The starting design is a 69-residue helical minibinder that lays its third helix across a patch of strands on the bacterial protein UmuD.

UmuD sequence: MSQRGGKREGAGRPPGGGKYGLEPTKAIRIPISRLSEIHALLEKGPKTYKLPLYSSRVQAGFPSPGDDYIEHYLDLNQQLIKHPAATFILTATGDSMIDAGIHTGDLLIVDKSLEAQHGKIVIAALNGELTVKRLSKIGDRVQLLPENPKYKPIDITDGQDLVIWGVVTYVIHMPS

Starting binder: RSDFEELSERIEGMSPEEAVAALREEMRKHVRDFDKLSPEQLQNYAALFRAMFPDNPAVEAVLREILAR

Binder residues Leu48, Phe49, Ala51 and Met52 cover a hydrophobic surface formed by the target's Phe88, Leu90, Leu130 and Trp165, while binder Phe4 and His30 also close around Trp165. At the edges, binder Glu5 forms a salt bridge with target Lys112, binder Tyr45 hydrogen-bonds to the backbone of target Gly128, and binder Arg32 lies against target Asn127 and Asp161. All structures and binding effects here are computed, and none has been tested experimentally.

## Positions 3 and 45

What does p.Asp3Pro + p.Tyr45Trp do to the binder? Predicted affinity rises, and this mutant becomes the working design. Trp45 keeps the tyrosine's contacts with target Gly128 and Leu130, including the hydrogen bond, and its larger ring also reaches Ala125 and Trp165. Position 3 makes no steady contact before or after, so fuller packing by the tryptophan is the likelier cause.

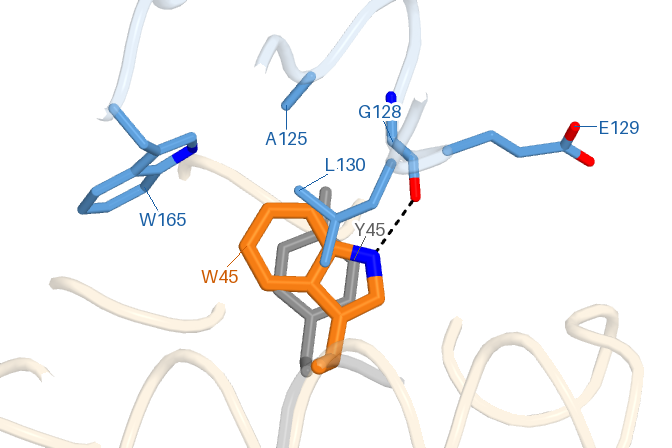
The p.Tyr45Trp change, with the old side chain in gray, the new in orange, and target Ala125, Gly128, Leu130 and Trp165 in blue. Each close-up shows one of several predicted models, with close polar atoms joined by dashes; the text goes by what most predictions agree on, which may be fewer bonds.

## Positions 37 and 45

How do the smaller side chains of p.Leu37Ser + p.Trp45Val fare? The mutant scores below the working design. Val45 retains neither the tryptophan's packing nor its hydrogen bond, and the binder shifts on the target. Ser37 gives up only a glancing contact with target Gly128 and Glu129, which suggests that the missing ring matters more.

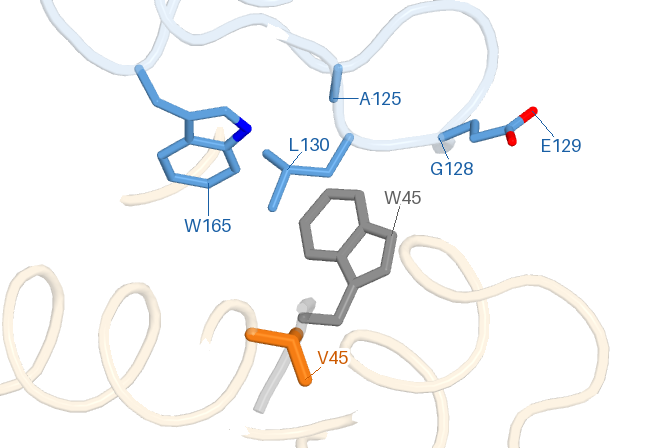
The p.Trp45Val change beside target Ala125, Gly128, Leu130 and Trp165.

## Positions 2 and 48

What should we expect from p.Ser2Glu + p.Leu48Met? Predicted affinity falls. Leu48 sits among target Phe88, Leu130 and Trp165, whereas Ser2 has no steady partner. Flexible methionine may fit that space less well than branched leucine, but the mutant cannot be placed reliably enough to check.

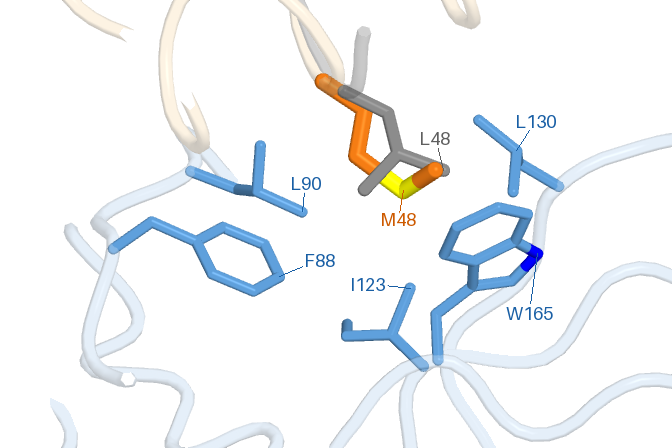
The p.Leu48Met change among target Phe88, Leu90, Ile123, Leu130 and Trp165.

## Positions 47 and 48

Would p.Ala47Leu + p.Leu48Arg help or hurt? The pair is expected to hurt badly, and no trustworthy bound arrangement emerges. Ala47 only grazes target Leu90, but Leu48 occupies the middle of the hydrophobic patch. Burying arginine's charge there is probably costly, although added bulk at 47 could contribute.

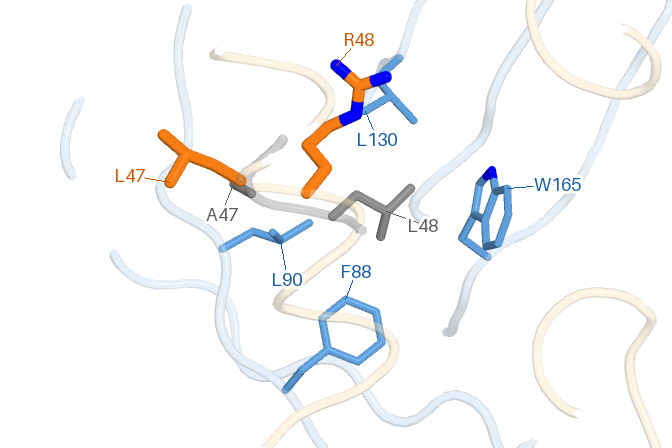
The p.Ala47Leu + p.Leu48Arg mutant laid onto the earlier pose, with target Phe88, Leu90, Leu130 and Trp165.

## Positions 41 and 52

What about p.Gln41Arg + p.Met52Val, both on the third helix? This mutant scores far below the working design. Gln41 touches target Glu129 and hydrogen-bonds to the Leu130 backbone, while Met52 reaches target Phe88, Lys112 and Trp165. Valine may be too short to do the same, but with the mutant's placement uncertain, either change could be responsible.

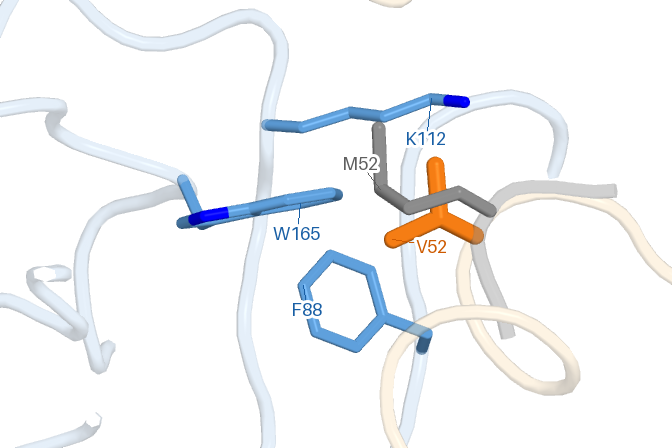
The p.Met52Val change near target Phe88, Lys112 and Trp165.

## Positions 4 and 30

How does the binder respond to p.Phe4Tyr + p.His30Asp? It underperforms in silico. Both original rings rest on target Trp165, and the changes bring a hydroxyl and a negative charge toward that largely nonpolar side chain. The added polarity may be unwelcome, though there is no dependable model of the new contacts.

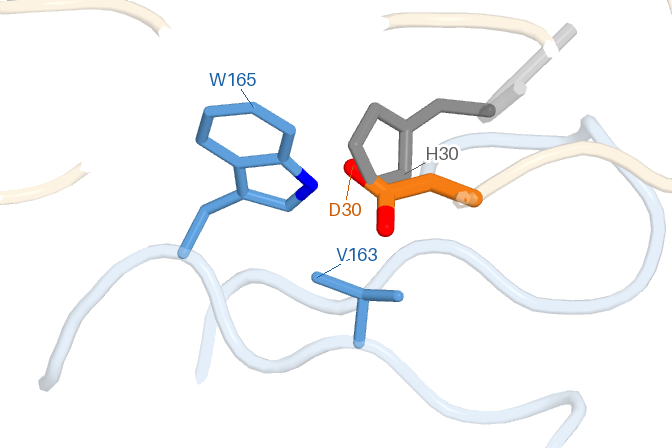
The p.His30Asp change beside target Val163 and Trp165.

## Positions 41 and 45

Where does p.Gln41His + p.Trp45Tyr land? It scores below the working design. His41 still touches target Glu129 but loses the hydrogen bond to Leu130. Tyr45 keeps its bond to target Gly128 yet no longer reaches Ala125 or Trp165. This fits a preference for tryptophan, although the two losses cannot be separated.

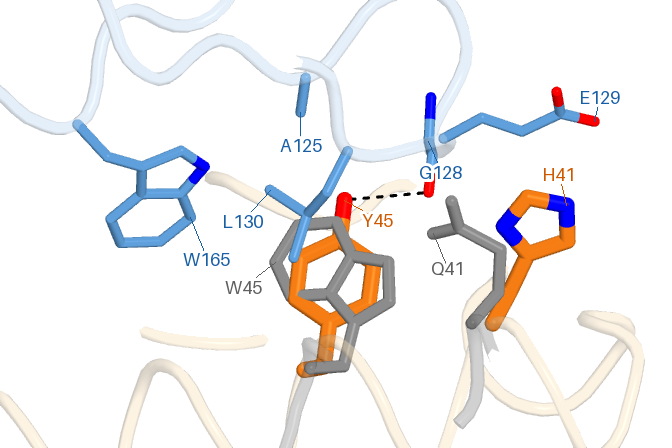
The p.Gln41His + p.Trp45Tyr changes with target Ala125, Gly128, Glu129, Leu130 and Trp165.

## Positions 31 and 37

What follows from p.Val31Met + p.Leu37Lys? The mutant outperforms the working design in silico and takes its place. Where leucine only brushes the target, Lys37 donates a hydrogen bond to the Gly128 backbone. Binder Arg32 also gains packing against target Asn127 and Gly128 and a salt bridge with Asp161, while binder Gln41 loses its contacts. Position 31 remains marginal, so the benefit plausibly comes from a better polar fit to these target loops.

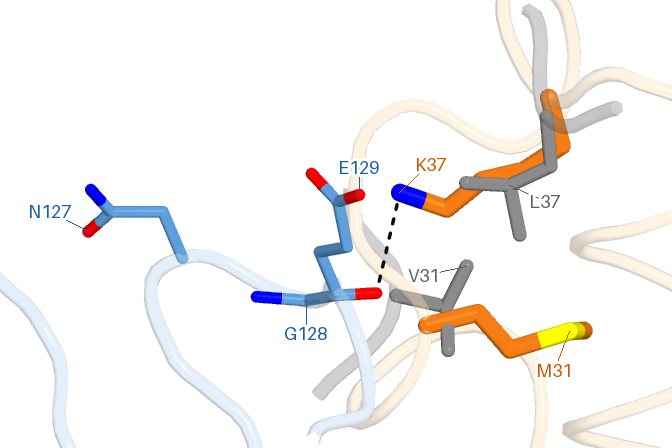
The p.Val31Met + p.Leu37Lys changes along target Asn127, Gly128 and Glu129.

## Positions 32 and 37

What happens when p.Arg32Met + p.Lys37Glu alters the binder loop's charge? Predicted affinity falls. Arg32's contacts with target Asn127, Gly128 and Asp161 disappear, as does Lys37's hydrogen bond, and neither replacement finds a steady partner. Binder Gln41 regains its contacts, apparently without making up the difference. This edge seems to suit positively charged hydrogen-bond donors.

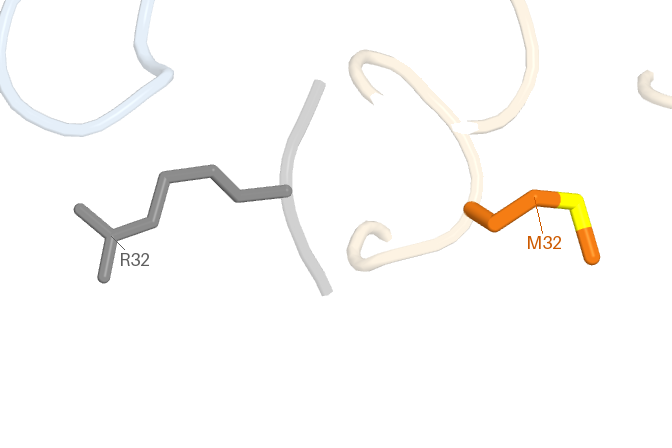
The p.Arg32Met change, with the old binder laid onto the new pose and no target residue near enough to draw.

## Positions 37 and 48

How does p.Lys37Tyr + p.Leu48Arg compare? It scores far below the working design, with no convincing position on the target. The changes replace both the lysine bonded to target Gly128 and the leucine set against Phe88, Leu130 and Trp165. Arg48 has now accompanied a steep drop with different partners, strengthening the case against charge there.

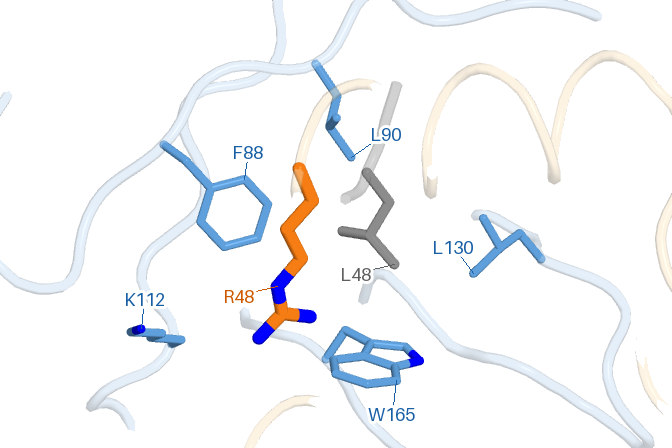
The p.Leu48Arg change laid onto the earlier pose, with target Phe88, Leu90, Lys112, Leu130 and Trp165.

## Positions 4 and 37

Which way does p.Phe4Tyr + p.Lys37Ser move predicted affinity? It falls. Tyr4 only skims target Trp165, where phenylalanine packs against it, and the short Ser37 loses the bond to target Gly128. Both losses may count, even though binder Gln41 and Asn44 pick up contacts with target Leu130.

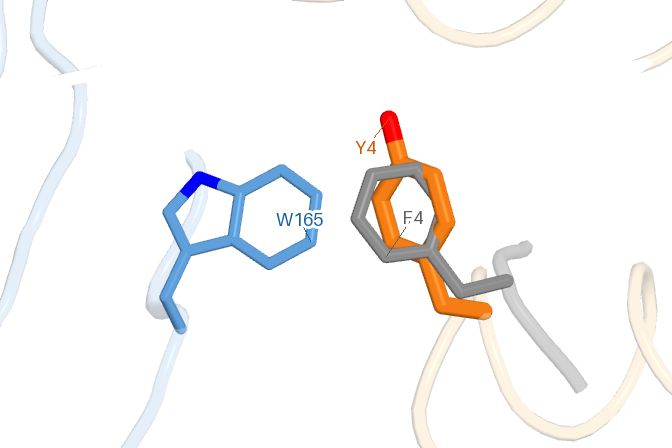
The p.Phe4Tyr change next to target Trp165.

## Positions 4 and 32

And what of p.Phe4Trp + p.Arg32Pro? The mutant underperforms by a wide margin in silico. Trp4 maintains packing against target Trp165, but Pro32 loses all of arginine's contacts, including the hydrogen bond to target Asn127 and the salt bridge with Asp161. Proline is the stronger suspect, and its constrained backbone may also reshape the binder loop.

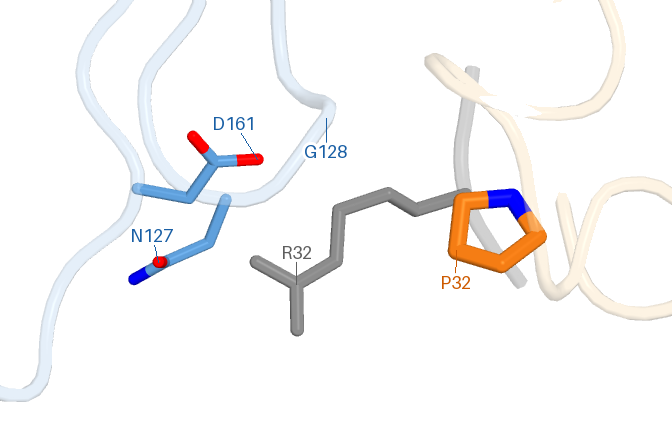
The p.Arg32Pro change with target Asn127, Gly128 and Asp161.

## Positions 37 and 44

Does p.Lys37Arg + p.Asn44Asp help or hurt? It is expected to hurt greatly. Arg37 trades the bond to target Gly128 for a salt bridge with Glu129, while binder Arg32 loses its own bridge to target Asp161. Asp44 presses on target Leu130, which asparagine hardly reaches. Charge against a hydrophobic side chain, together with the lost loop contacts, may outweigh the new salt bridge.

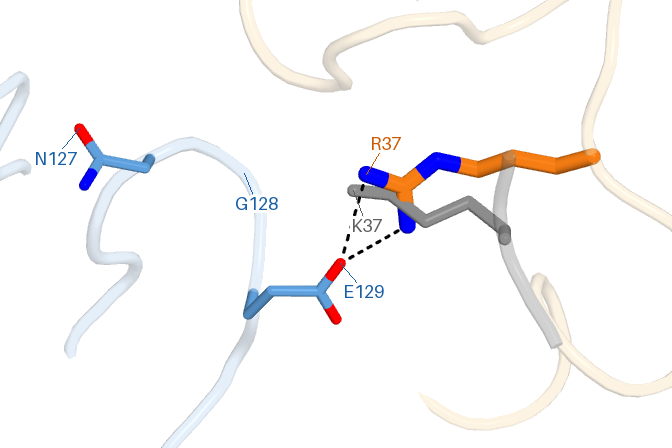
The p.Lys37Arg change beside target Asn127, Gly128 and Glu129.

## Positions 31 and 51

What comes of p.Met31His + p.Ala51Leu? Predicted affinity falls sharply. Met31 only brushes target Gly128, but Ala51 sits directly against target Phe88, where leucine might crowd the helix away. That remains a guess, because the mutant's binding mode is unresolved and His31 could also be at fault.

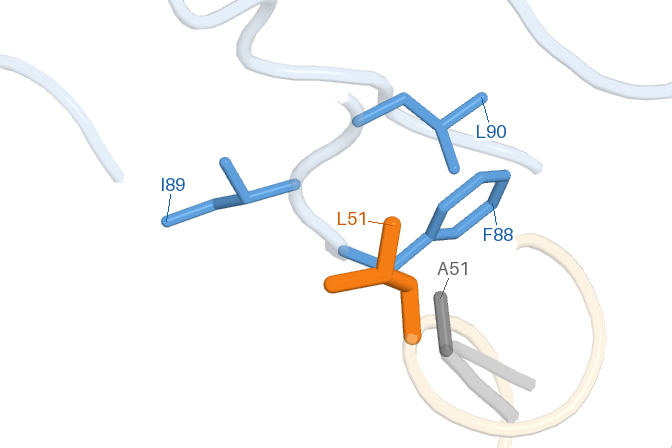
The p.Ala51Leu change laid onto the earlier pose, with target Phe88, Ile89 and Leu90.

## Positions 48 and 51

How does the third helix take p.Leu48Gly + p.Ala51Pro? The mutant scores far below the working design and yields no reliable complex. Glycine removes the side chain nestled among target Phe88, Leu130 and Trp165. Proline, replacing the alanine on Phe88, cannot donate a helical backbone hydrogen bond. Both packing and helix stability probably suffer.

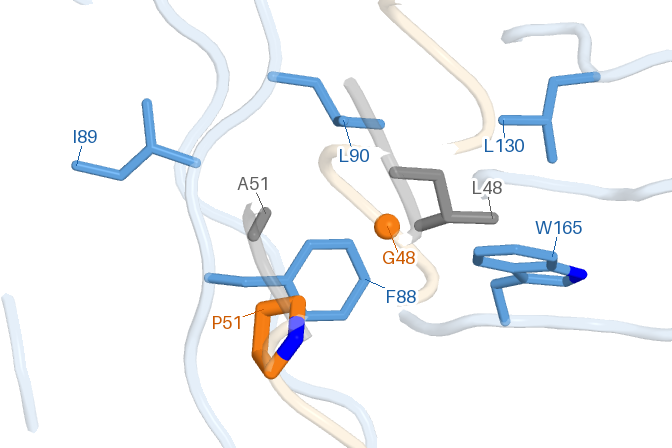
The p.Leu48Gly + p.Ala51Pro changes facing target Phe88, Leu90, Leu130 and Trp165.

## Positions 4 and 5

What does p.Phe4Met + p.Glu5Asp do near the binder's amino terminus? Predicted affinity rises sharply, making this the working design. Met4 stays against target Trp165, and Asp5 forms a salt bridge with target Lys112, which Glu5 scarcely touches in the preceding design. Binder Ser2, Leu48 and Phe49 gain contacts with target Lys112, Leu90 and Trp165, respectively. A flexible hydrophobic residue and a shorter acid may together let the interface settle more closely.

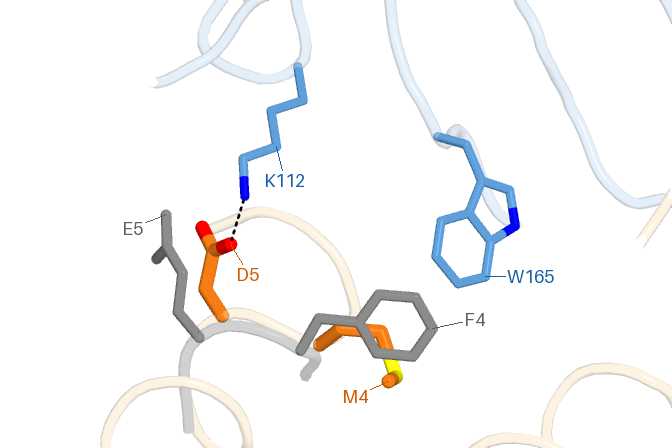
The p.Phe4Met + p.Glu5Asp changes with target Lys112 and Trp165.

## Positions 25 and 31

What is the effect of p.Glu25Arg + p.Met31Val in the second helix? The mutant underperforms heavily in silico. Position 25 has no steady target contact in either form, and valine grazes target Gly128 just as methionine does. Binder Ser2 loses a hydrogen bond to the backbone of target Lys112, but the contacts do not explain so large a drop.

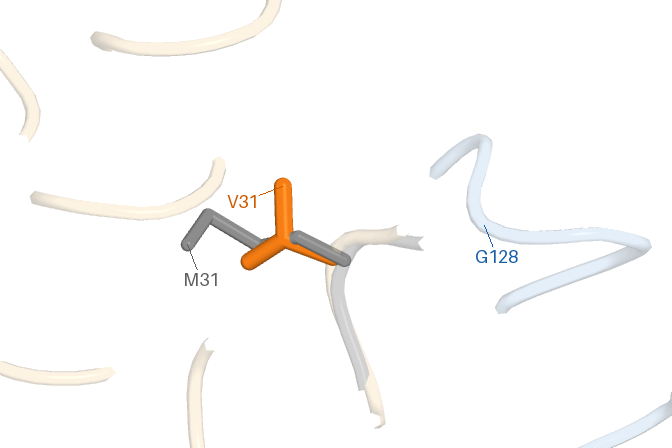
The p.Met31Val change near target Gly128.

## Positions 5 and 30

How does p.Asp5Glu + p.His30Val fare? It scores far below the working design. Glu5 keeps the salt bridge with target Lys112, and Val30 still meets target Trp165. However, binder Ser2 loses its hold on Lys112, and binder Pro3 comes off Trp165. Either change may displace the amino terminus while preserving its own local contact.

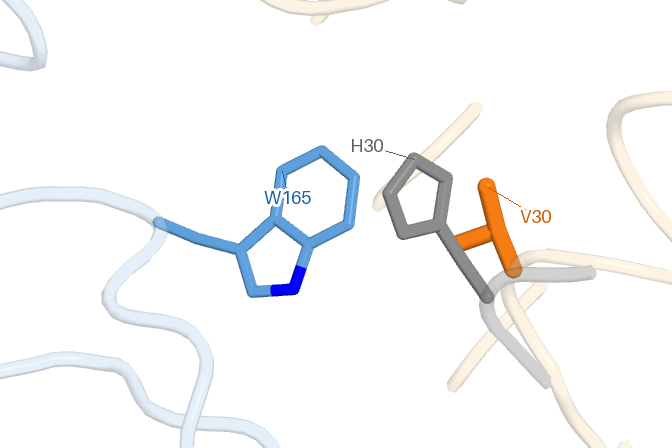
The p.His30Val change against target Trp165.

## What UmuD wants from a binder

The best design overall carries p.Asp3Pro + p.Phe4Met + p.Glu5Asp + p.Val31Met + p.Leu37Lys + p.Tyr45Trp. It scores far above the start, and its interface is modelled with confidence.

Final binder: RSPMDELSERIEGMSPEEAVAALREEMRKHMRDFDKKSPEQLQNWAALFRAMFPDNPAVEAVLREILAR

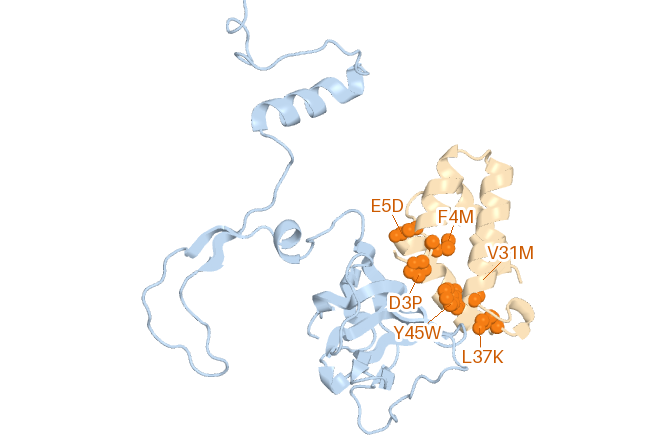
The final complex, with the target pale blue, the binder pale orange and side chains that differ from the start as orange spheres.

The predictions favor a hydrophobic helix face over the target's Phe88, Leu90, Leu130 and Trp165. On the binder, that means leucine at 48, a small alanine at 51, a long methionine at 52, and a tryptophan at 45 that both packs broadly and hydrogen-bonds to target Gly128. Binder Pro3, Met4, His30 and Phe49 help enclose target Trp165.

Around this center, they favor polar side chains of suitable charge and reach: binder Asp5 for target Lys112, binder Arg32 for target Asp161, and binder Lys37 for the backbone of target Gly128. Binder Met31 appears worth keeping despite its slight contact.

They argue against charge at 48, helix-breaking residues at 48 and 51, bulk at 51, smaller side chains at 45 or 52, and loss of the basic loop residues. Because every mutant carries paired changes, each preference at a single position remains an inference.